Target: DUF4440 domain-containing protein from Burkholderiaceae: MNAVAERSPALVAPDAQTLSRLRDLDAAMLALPQTEIAIDHLIHGGMYARTAHVPADQLVSGALLHRATVLVISGDVTVFTGTDAVRLTGFHILPGSAGRKQLFRTHTETHMTMVLRSDAQSVDEAEHEFTSEPELLMKSAGSVTITGEKA

Starting nanobody, numbered sequentially along the chain: QVQLVESGGGSVQAGGSLRLSCVASGDNFIFELMGWFRQAPGKEREGVAALLDGSSTKYYADSVKGRFTVSLDNAKNTVYLQMNSLKPEDTALYYCAAIALRYRSKSIWDIFAYWGQGTQVTVSA

Folding the sequences together gives this model.
Amino acid sequence: MNAVAERSPALVAPDAQTLSRLRDLDAAMLALPQTEIAIDHLIHGGMYARTAHVPADQLVSGALLHRATVLVISGDVTVFTGTDAVRLTGFHILPGSAGRKQLFRTHTETHMTMVLRSDAQSVDEAEHEFTSEPELLMKSAGSVTITGEKA
Amino acid sequence: QVQLVESGGGSVQAGGSLRLSCVASGDNFIFELMGWFRQAPGKEREGVAALLDGSSTKYYADSVKGRFTVSLDNAKNTVYLQMNSLKPEDTALYYCAAIALRYRSKSIWDIFAYWGQGTQVTVSA
Repeated sequence: MNAVAERSPALVAPDAQTLSRLRDLDAAMLALPQTEIAIDHLIHGGMYARTAHVPADQLVSGALLHRATVLVISGDVTVFTGTDAVRLTGFHILPGSAGRKQLFRTHTETHMTMVLRSDAQSVDEAEHEFTSEPELLMKSAGSVTITGEKA
Repeated sequence: QVQLVESGGGSVQAGGSLRLSCVASGDNFIFELMGWFRQAPGKEREGVAALLDGSSTKYYADSVKGRFTVSLDNAKNTVYLQMNSLKPEDTALYYCAAIALRYRSKSIWDIFAYWGQGTQVTVSA
């Protein structure tokens, strides 16, 4: 007897109509009372890693990401791409294309790390590189680690 | 197509109570979030209360905590806002909103934000 393993999905850039719908969701989401979410930042070796520690039962708008990323998810979360809904339970590593934008619904505490290539030397510089929607970046009392290591 | 219809608005004196209802109708949809927003003249629209379907977690603006309660009746696709101890500053047009999946088949789902037309709440001193 063999269990059929499902591949982790790739998160791709939506088409323009879908992107417009996701941005309409942003307006509603930003007007809601906001939950504080801890964000850890790491800049090391030509890479930026951003980890969100999201409590259970949150709905989170993701910013449009201009860069390709590797997304690491640990928890239980439904990812809405605008045309699909995928529930991820446990540990997953996903490719994310440049231009991706998603909405996330957590069912348990879920940790989401994105890793992307970056020559930034500060968090602010990195954030300006990967998105033009800074209002959607979660604010936190998390850690910042910048090692100075080059790629 | 999903439609949201609010009811229950009206005029009340300070200290009074009102219960707003929002009925969702349409085919092939599932809510992820339902909530209430308000807009007073000359002010930006603000989120008042919201809940996620299938969760006990509820969100409230600081200005209404302890006075307002949001609840959902899944059988009727209806979200309620119980407003107690109303104050003149609660005067606003109250909108129901939802974030919902609308599906065309078992494997094709779209996610949308939907808004009602609003119901007026007026609180006099």

All structures and binding outcomes here come from computation, not measurement.

## Variant 1

Q: Binder CDR3 takes R102L and F112S. R102 has no steady target contact, and F112 packs against target R21. What is the predicted effect on binding?

A: Favourable: predicted binding improves, and both changes are kept. S112 hydrogen-bonds to target R21, while L102 makes no steady contact. A polar partner may suit the arginine, though neither change is tested alone.

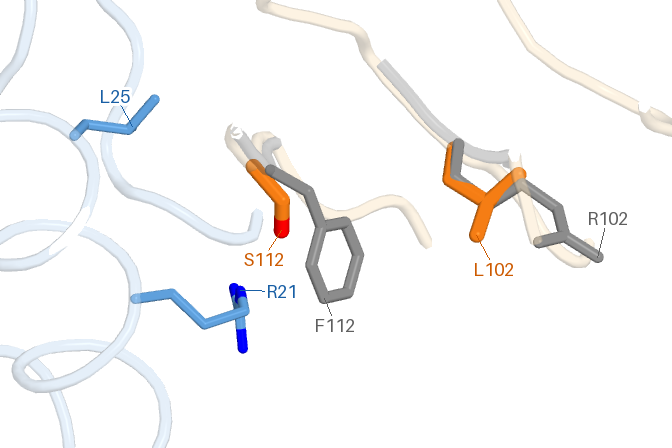
F112S and R102L with target R21 and L25; old side chains are gray, new ones orange and target residues blue. In every panel, a dashed line is a polar contact in that particular model; the description keeps to bonds found in a majority of the models.

## Variant 2

Q: Binder I30 (CDR1) has no steady contact, T57 (CDR2) grazes target D57, and W109 (CDR3) rests on target D84. Would I30Y, T57R and W109R disrupt modelled binding?

A: Yes, modelled binding weakens, so they are dropped. None of the new residues holds a contact, although both arginines replace residues near target aspartates. Binder L52 also leaves target L59, and binder Y59 loses its hydrogen bond to Q58. Opposite charges nearby do not guarantee a salt bridge.

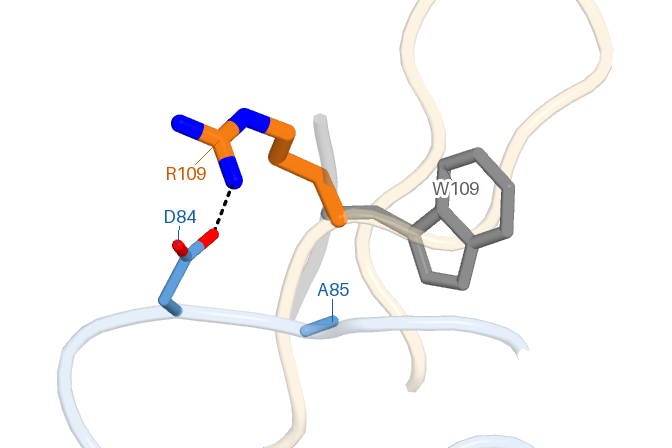
W109R with target D84 and A85, the old binder overlaid on the new pose.

## Variant 3

Q: In CDR1, binder E32 packs on target F80 and forms a salt bridge with R105, while binder L33 meets target L32 and L59. In CDR3, S112 hydrogen-bonds to target R21. How do E32D, L33F and S112V affect the computed favourability of binding?

A: It falls sharply in the prediction, and the changes are discarded. No reliable pose emerges, so contacts cannot explain the result. A shorter acid or a crowding ring might be responsible.

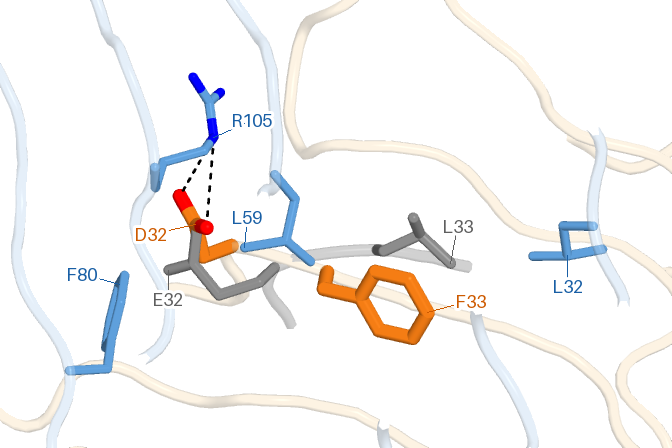
E32D and L33F with target L32, L59, F80 and R105.

## Variant 4

Q: In CDR2, binder L52 lies against target D57, Q58, L59 and R105, and S55 hydrogen-bonds to D57. In CDR3, I111 packs on target L25, F80 and G82, with a backbone hydrogen bond to G82. Do L52T, S55R and I111V raise, lower or preserve predicted binding?

A: They lower predicted binding greatly and are dropped. T52 and R55 lose steady contact. V111 keeps target L25 and gains a backbone hydrogen bond to R21, but leaves F80 and G82. Loosening two patches at once probably explains the large loss.

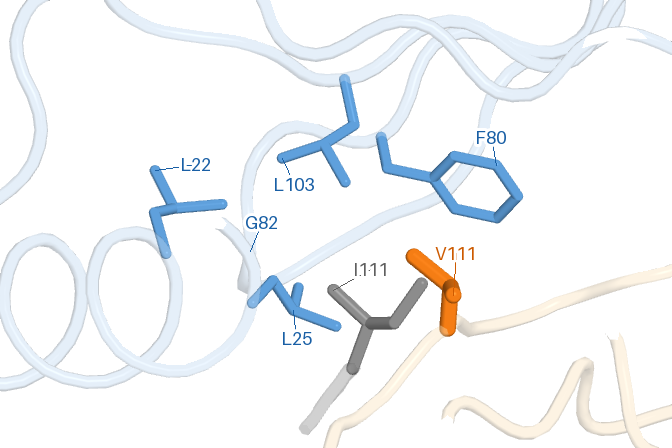
I111V with target L25, F80 and G82.

## Variant 5

Q: The changes are L52Y, Y59H and D110Y. Binder L52 covers target D57 to L59 and R105. Binder Y59 (CDR2) touches target P33 and hydrogen-bonds to Q58 and the D57 backbone. D110 (CDR3) forms a salt bridge with target R21. What effect on binding is expected?

A: Unfavourable: binding is expected to suffer, and nothing is kept. Y52 retains its packing and adds a hydrogen bond to the target L59 backbone, but H59 holds only the D57 bond. Y110 packs on target R21 without a salt bridge, and S112 loses its bond there. These losses may outweigh the gains.

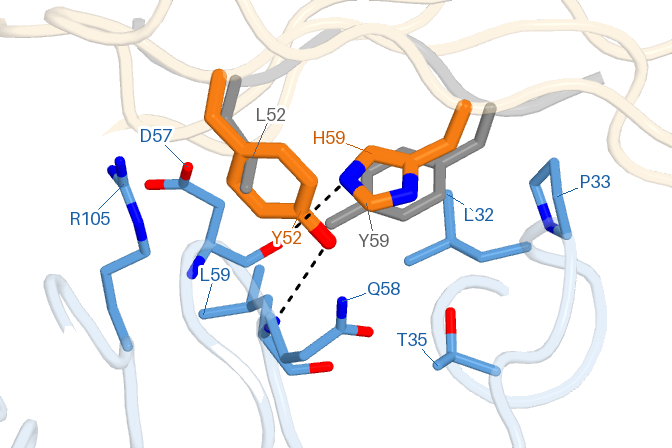
L52Y and Y59H with target P33, D57, Q58, L59 and R105.

## Variant 6

Q: Binder W109 rests on target D84, and I111 sits against target L25, F80 and G82. Would W109L and I111Y be predicted to disrupt binding?

A: Yes, predicted binding declines, and both are dropped. L109 only brushes the target. Y111 packs on target F80 and L103, giving up L25 and the backbone bond to G82. The ring may be too bulky to sit where isoleucine does.

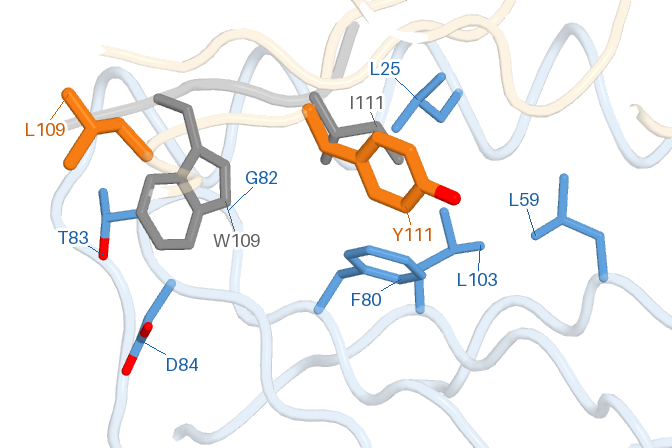
I111Y and W109L with target L25, F80, G82, D84 and L103.

## Variant 7

Q: Binder E32 touches target F80 and pairs with R105, while D110 pairs with target R21. How do E32L and D110Y affect the modelled favourability of binding?

A: It goes up in the model, and both join the best design so far, although two salt bridges disappear. Binder L32 packs on target L59 and F80, a hydrophobic surface that plausibly suits leucine better than glutamate. Y110 lies against target R21, and binder I108 settles onto T83, D84 and A85. D110Y also appeared in variant 5, so it does not ensure a gain.

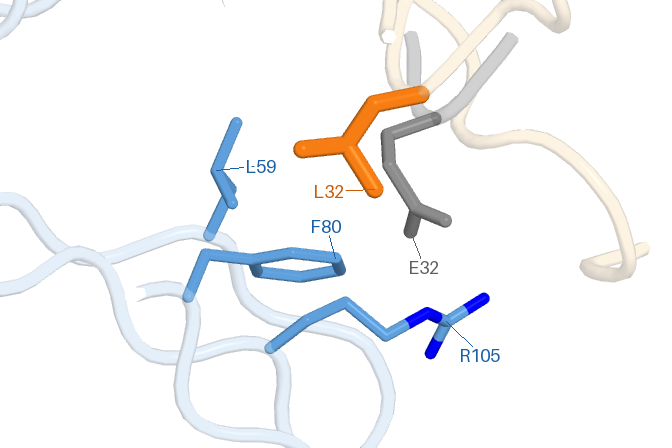
E32L with target L59, F80 and R105.

## Variant 8

Q: In CDR3, binder I108 packs along target T83, D84 and A85, while W109 now just skims G82 and T83. Do I108H and W109N raise, lower or preserve computed binding?

A: They lower computed binding and are discarded. H108 has no steady contact, and N109 stays marginal. Losing the nonpolar packing at position 108 is the likelier cause.

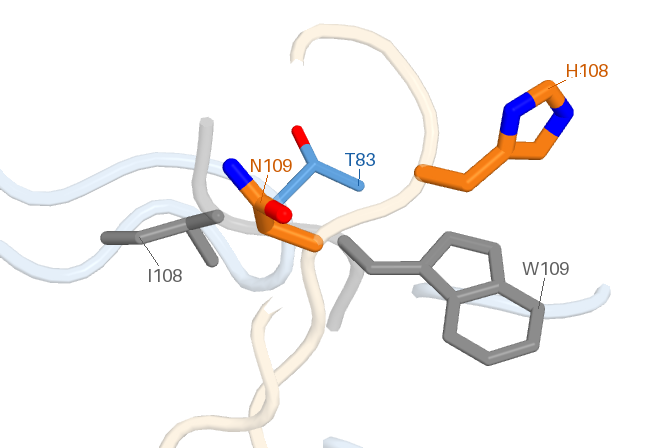
I108H and W109N with target T83, the old binder overlaid on the new pose.

## Variant 9

Q: Binder Y59 hydrogen-bonds to the target D57 backbone, and Y110 packs on target R21. What is the predicted effect of Y59D and Y110L?

A: Strongly unfavourable: predicted binding falls far, and neither is kept. Binder D59 touches target P33 but loses the hydrogen bond. L110 still meets target R21, yet binder I108 leaves T83 to A85. Aspartate may be too short, and its charge unwelcome near the acidic target D57.

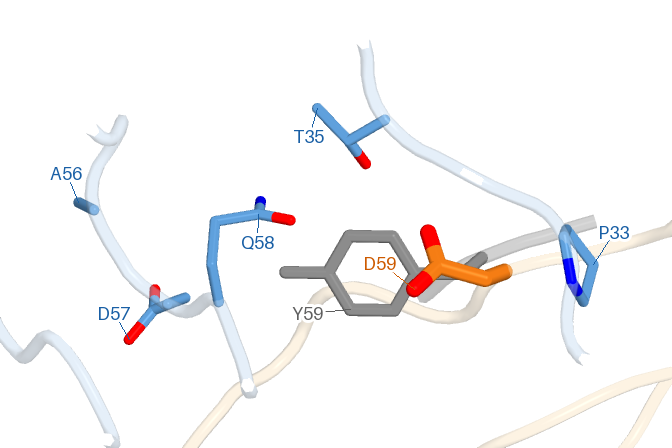
Y59D with target P33, D57 and Q58.

## Variant 10

Q: Binder T57 grazes target D57, and S112 now only brushes target L25. Would T57V and S112H disrupt modelled binding?

A: Yes, modelled binding suffers, and both are dropped. V57 packs on target D57, and H112 packs on and hydrogen-bonds to target R21. Binder I108, however, slips off target T83 and D84. With several contacts gained, the loss has no clear explanation.

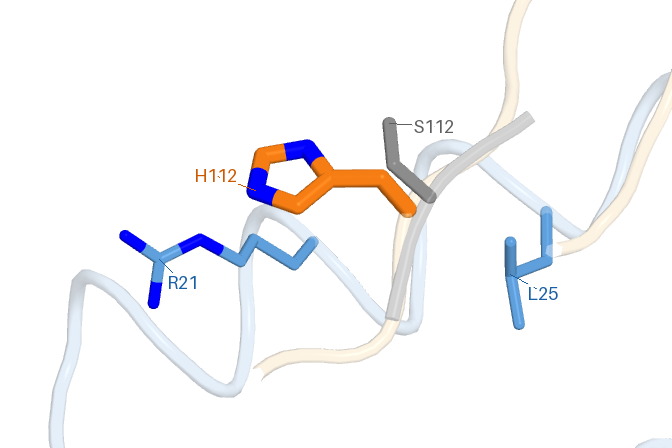
S112H with target R21 and L25.

## Variant 11

Q: Binder A50 (CDR2) lightly touches target L32, and Y110 lies against target R21. How do A50L and Y110Q affect the predicted favourability of binding?

A: Predicted favourability drops steeply, so neither is kept. L50 packs on target L32 and Q110 on R21, but binder I99 loses target M29. The larger leucine may push the surfaces apart, or glutamine may cover the arginine less well than a ring.

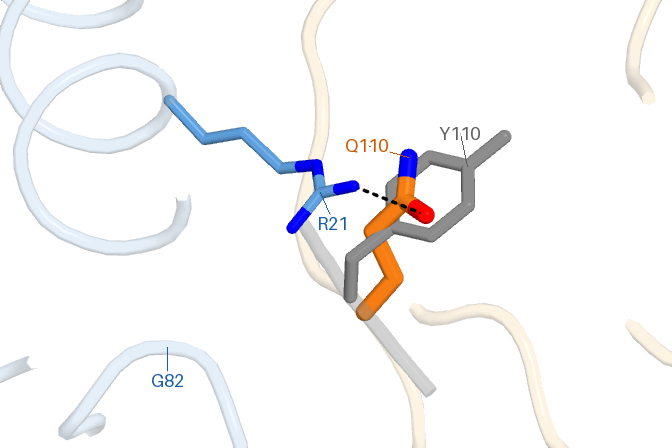
Y110Q with target R21 and G82.

## Variant 12

Q: Binder L52 covers target D57 to L59 and R105, I108 covers T83 to A85, and Y110 meets R21. Are L52G, I108V and Y110R expected to raise, lower or preserve binding?

A: They are expected to lower it greatly, and all are discarded. G52 loses steady contact, V108 no longer reaches target T83, and R110 puts a positive charge beside target R21. Lost packing and repulsion probably both contribute.

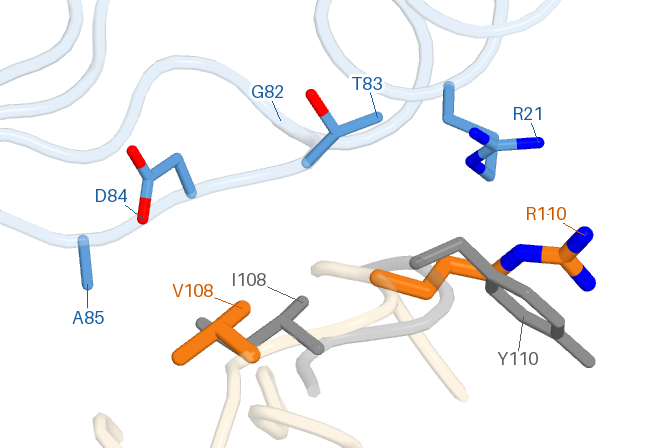
I108V and Y110R with target R21, T83, D84 and A85.

## Variant 13

Q: In CDR3, binder W109 skims target G82 and T83, and A113 grazes target L25. What is the computed effect of W109G and A113V?

A: Neutral: computed binding is about the same, and the best design so far stands. G109 remains marginal, while V113 packs on target D24 and L25. The tryptophan may be dispensable here, or the valine may offset its loss.

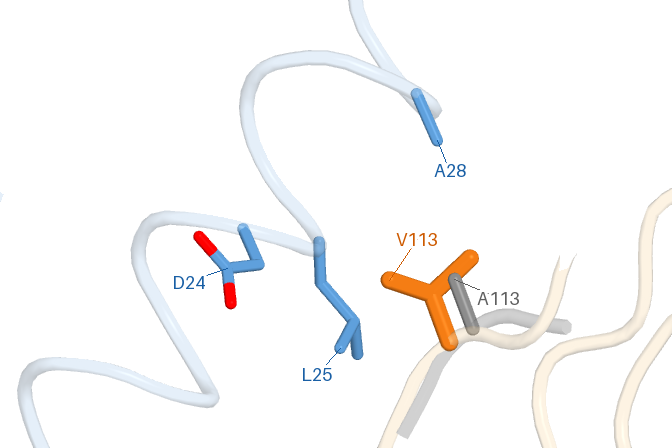
A113V with target D24, L25 and A28.

## Variant 14

Q: Binder L52 packs on target D57 to L59 and R105, and binder Y59 hydrogen-bonds to the D57 backbone. Would L52F and Y59F disrupt predicted binding?

A: Yes, predicted binding weakens, and both are dropped. F52 keeps the same partners. F59 packs on target P33 and Q58 but has no hydroxyl for the hydrogen bond, and binder D53 loses its backbone bond to target R105. Those missing bonds may account for the decline.

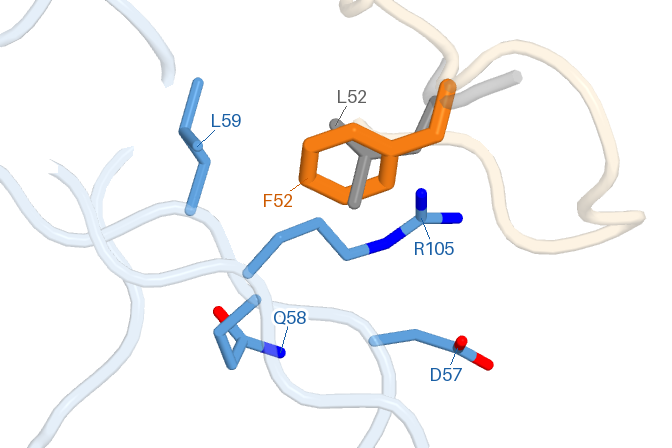
L52F with target D57, Q58, L59 and R105.

## Variant 15

Q: Binder I30 has no steady contact, I108 packs on target T83 to A85, and A113 grazes target L25. How do I30K, I108F and A113V affect the modelled favourability of binding?

A: It rises in the model, and all three are kept. K30 makes no steady contact, F108 covers the same target residues as isoleucine, and V113 packs on target D24 and L25. Binder I111 also packs on target F80. Fuller nonpolar packing is a plausible reason, though no change is isolated.

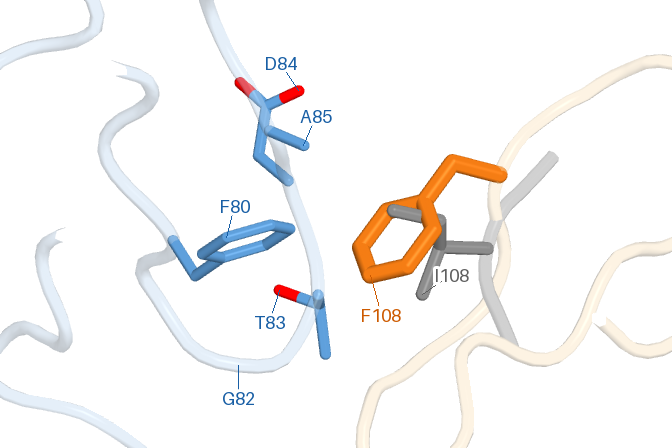
I108F with target T83, D84 and A85.

## What the predictions favour

The best design overall is variant 15, carrying I30K, E32L, R102L, I108F, D110Y, F112S and A113V. It has a confident modelled interface and is predicted to bind far better than the start.

Final sequence: QVQLVESGGGSVQAGGSLRLSCVASGDNFKFLLMGWFRQAPGKEREGVAALLDGSSTKYYADSVKGRFTVSLDNAKNTVYLQMNSLKPEDTALYYCAAIALLYRSKSFWYISVYWGQGTQVTVSA

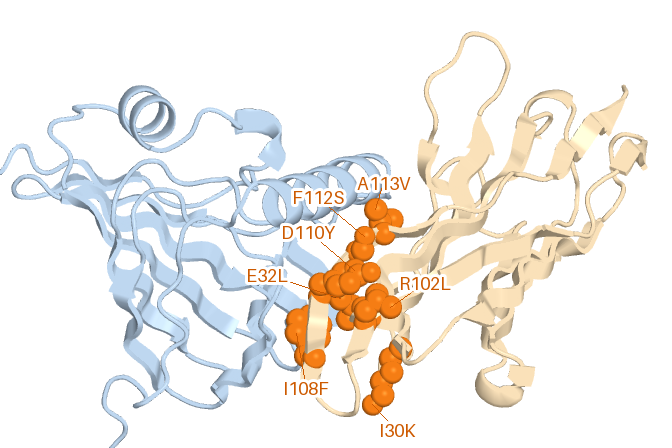
The whole final complex, with the target pale blue, the binder pale orange and side chains that differ from the start as orange spheres.

The predictions favour nonpolar cover of target L25, L32, L59 and F80, supplied by leucines at binder 32, 33 and 52, isoleucine at 111 and valine at 113. Binder F37, I99, L101 and W115 add packing but were never varied. Aromatic rings are favoured at binder 108, against the target's T83 to A85 stretch, and at 110, against R21.

Hydrogen bonds complement this packing: binder S55 and Y59 to target D57, the D53 backbone to target R105, and the I111 backbone to target G82. The starting salt bridges appear replaceable.

Since changes came in groups, the cautions are inferences. The predictions favour keeping tyrosine at binder 59, avoiding smaller or aromatic residues at 52 and 111, avoiding shorter or polar ones at 108, and keeping positive charge away from target R21.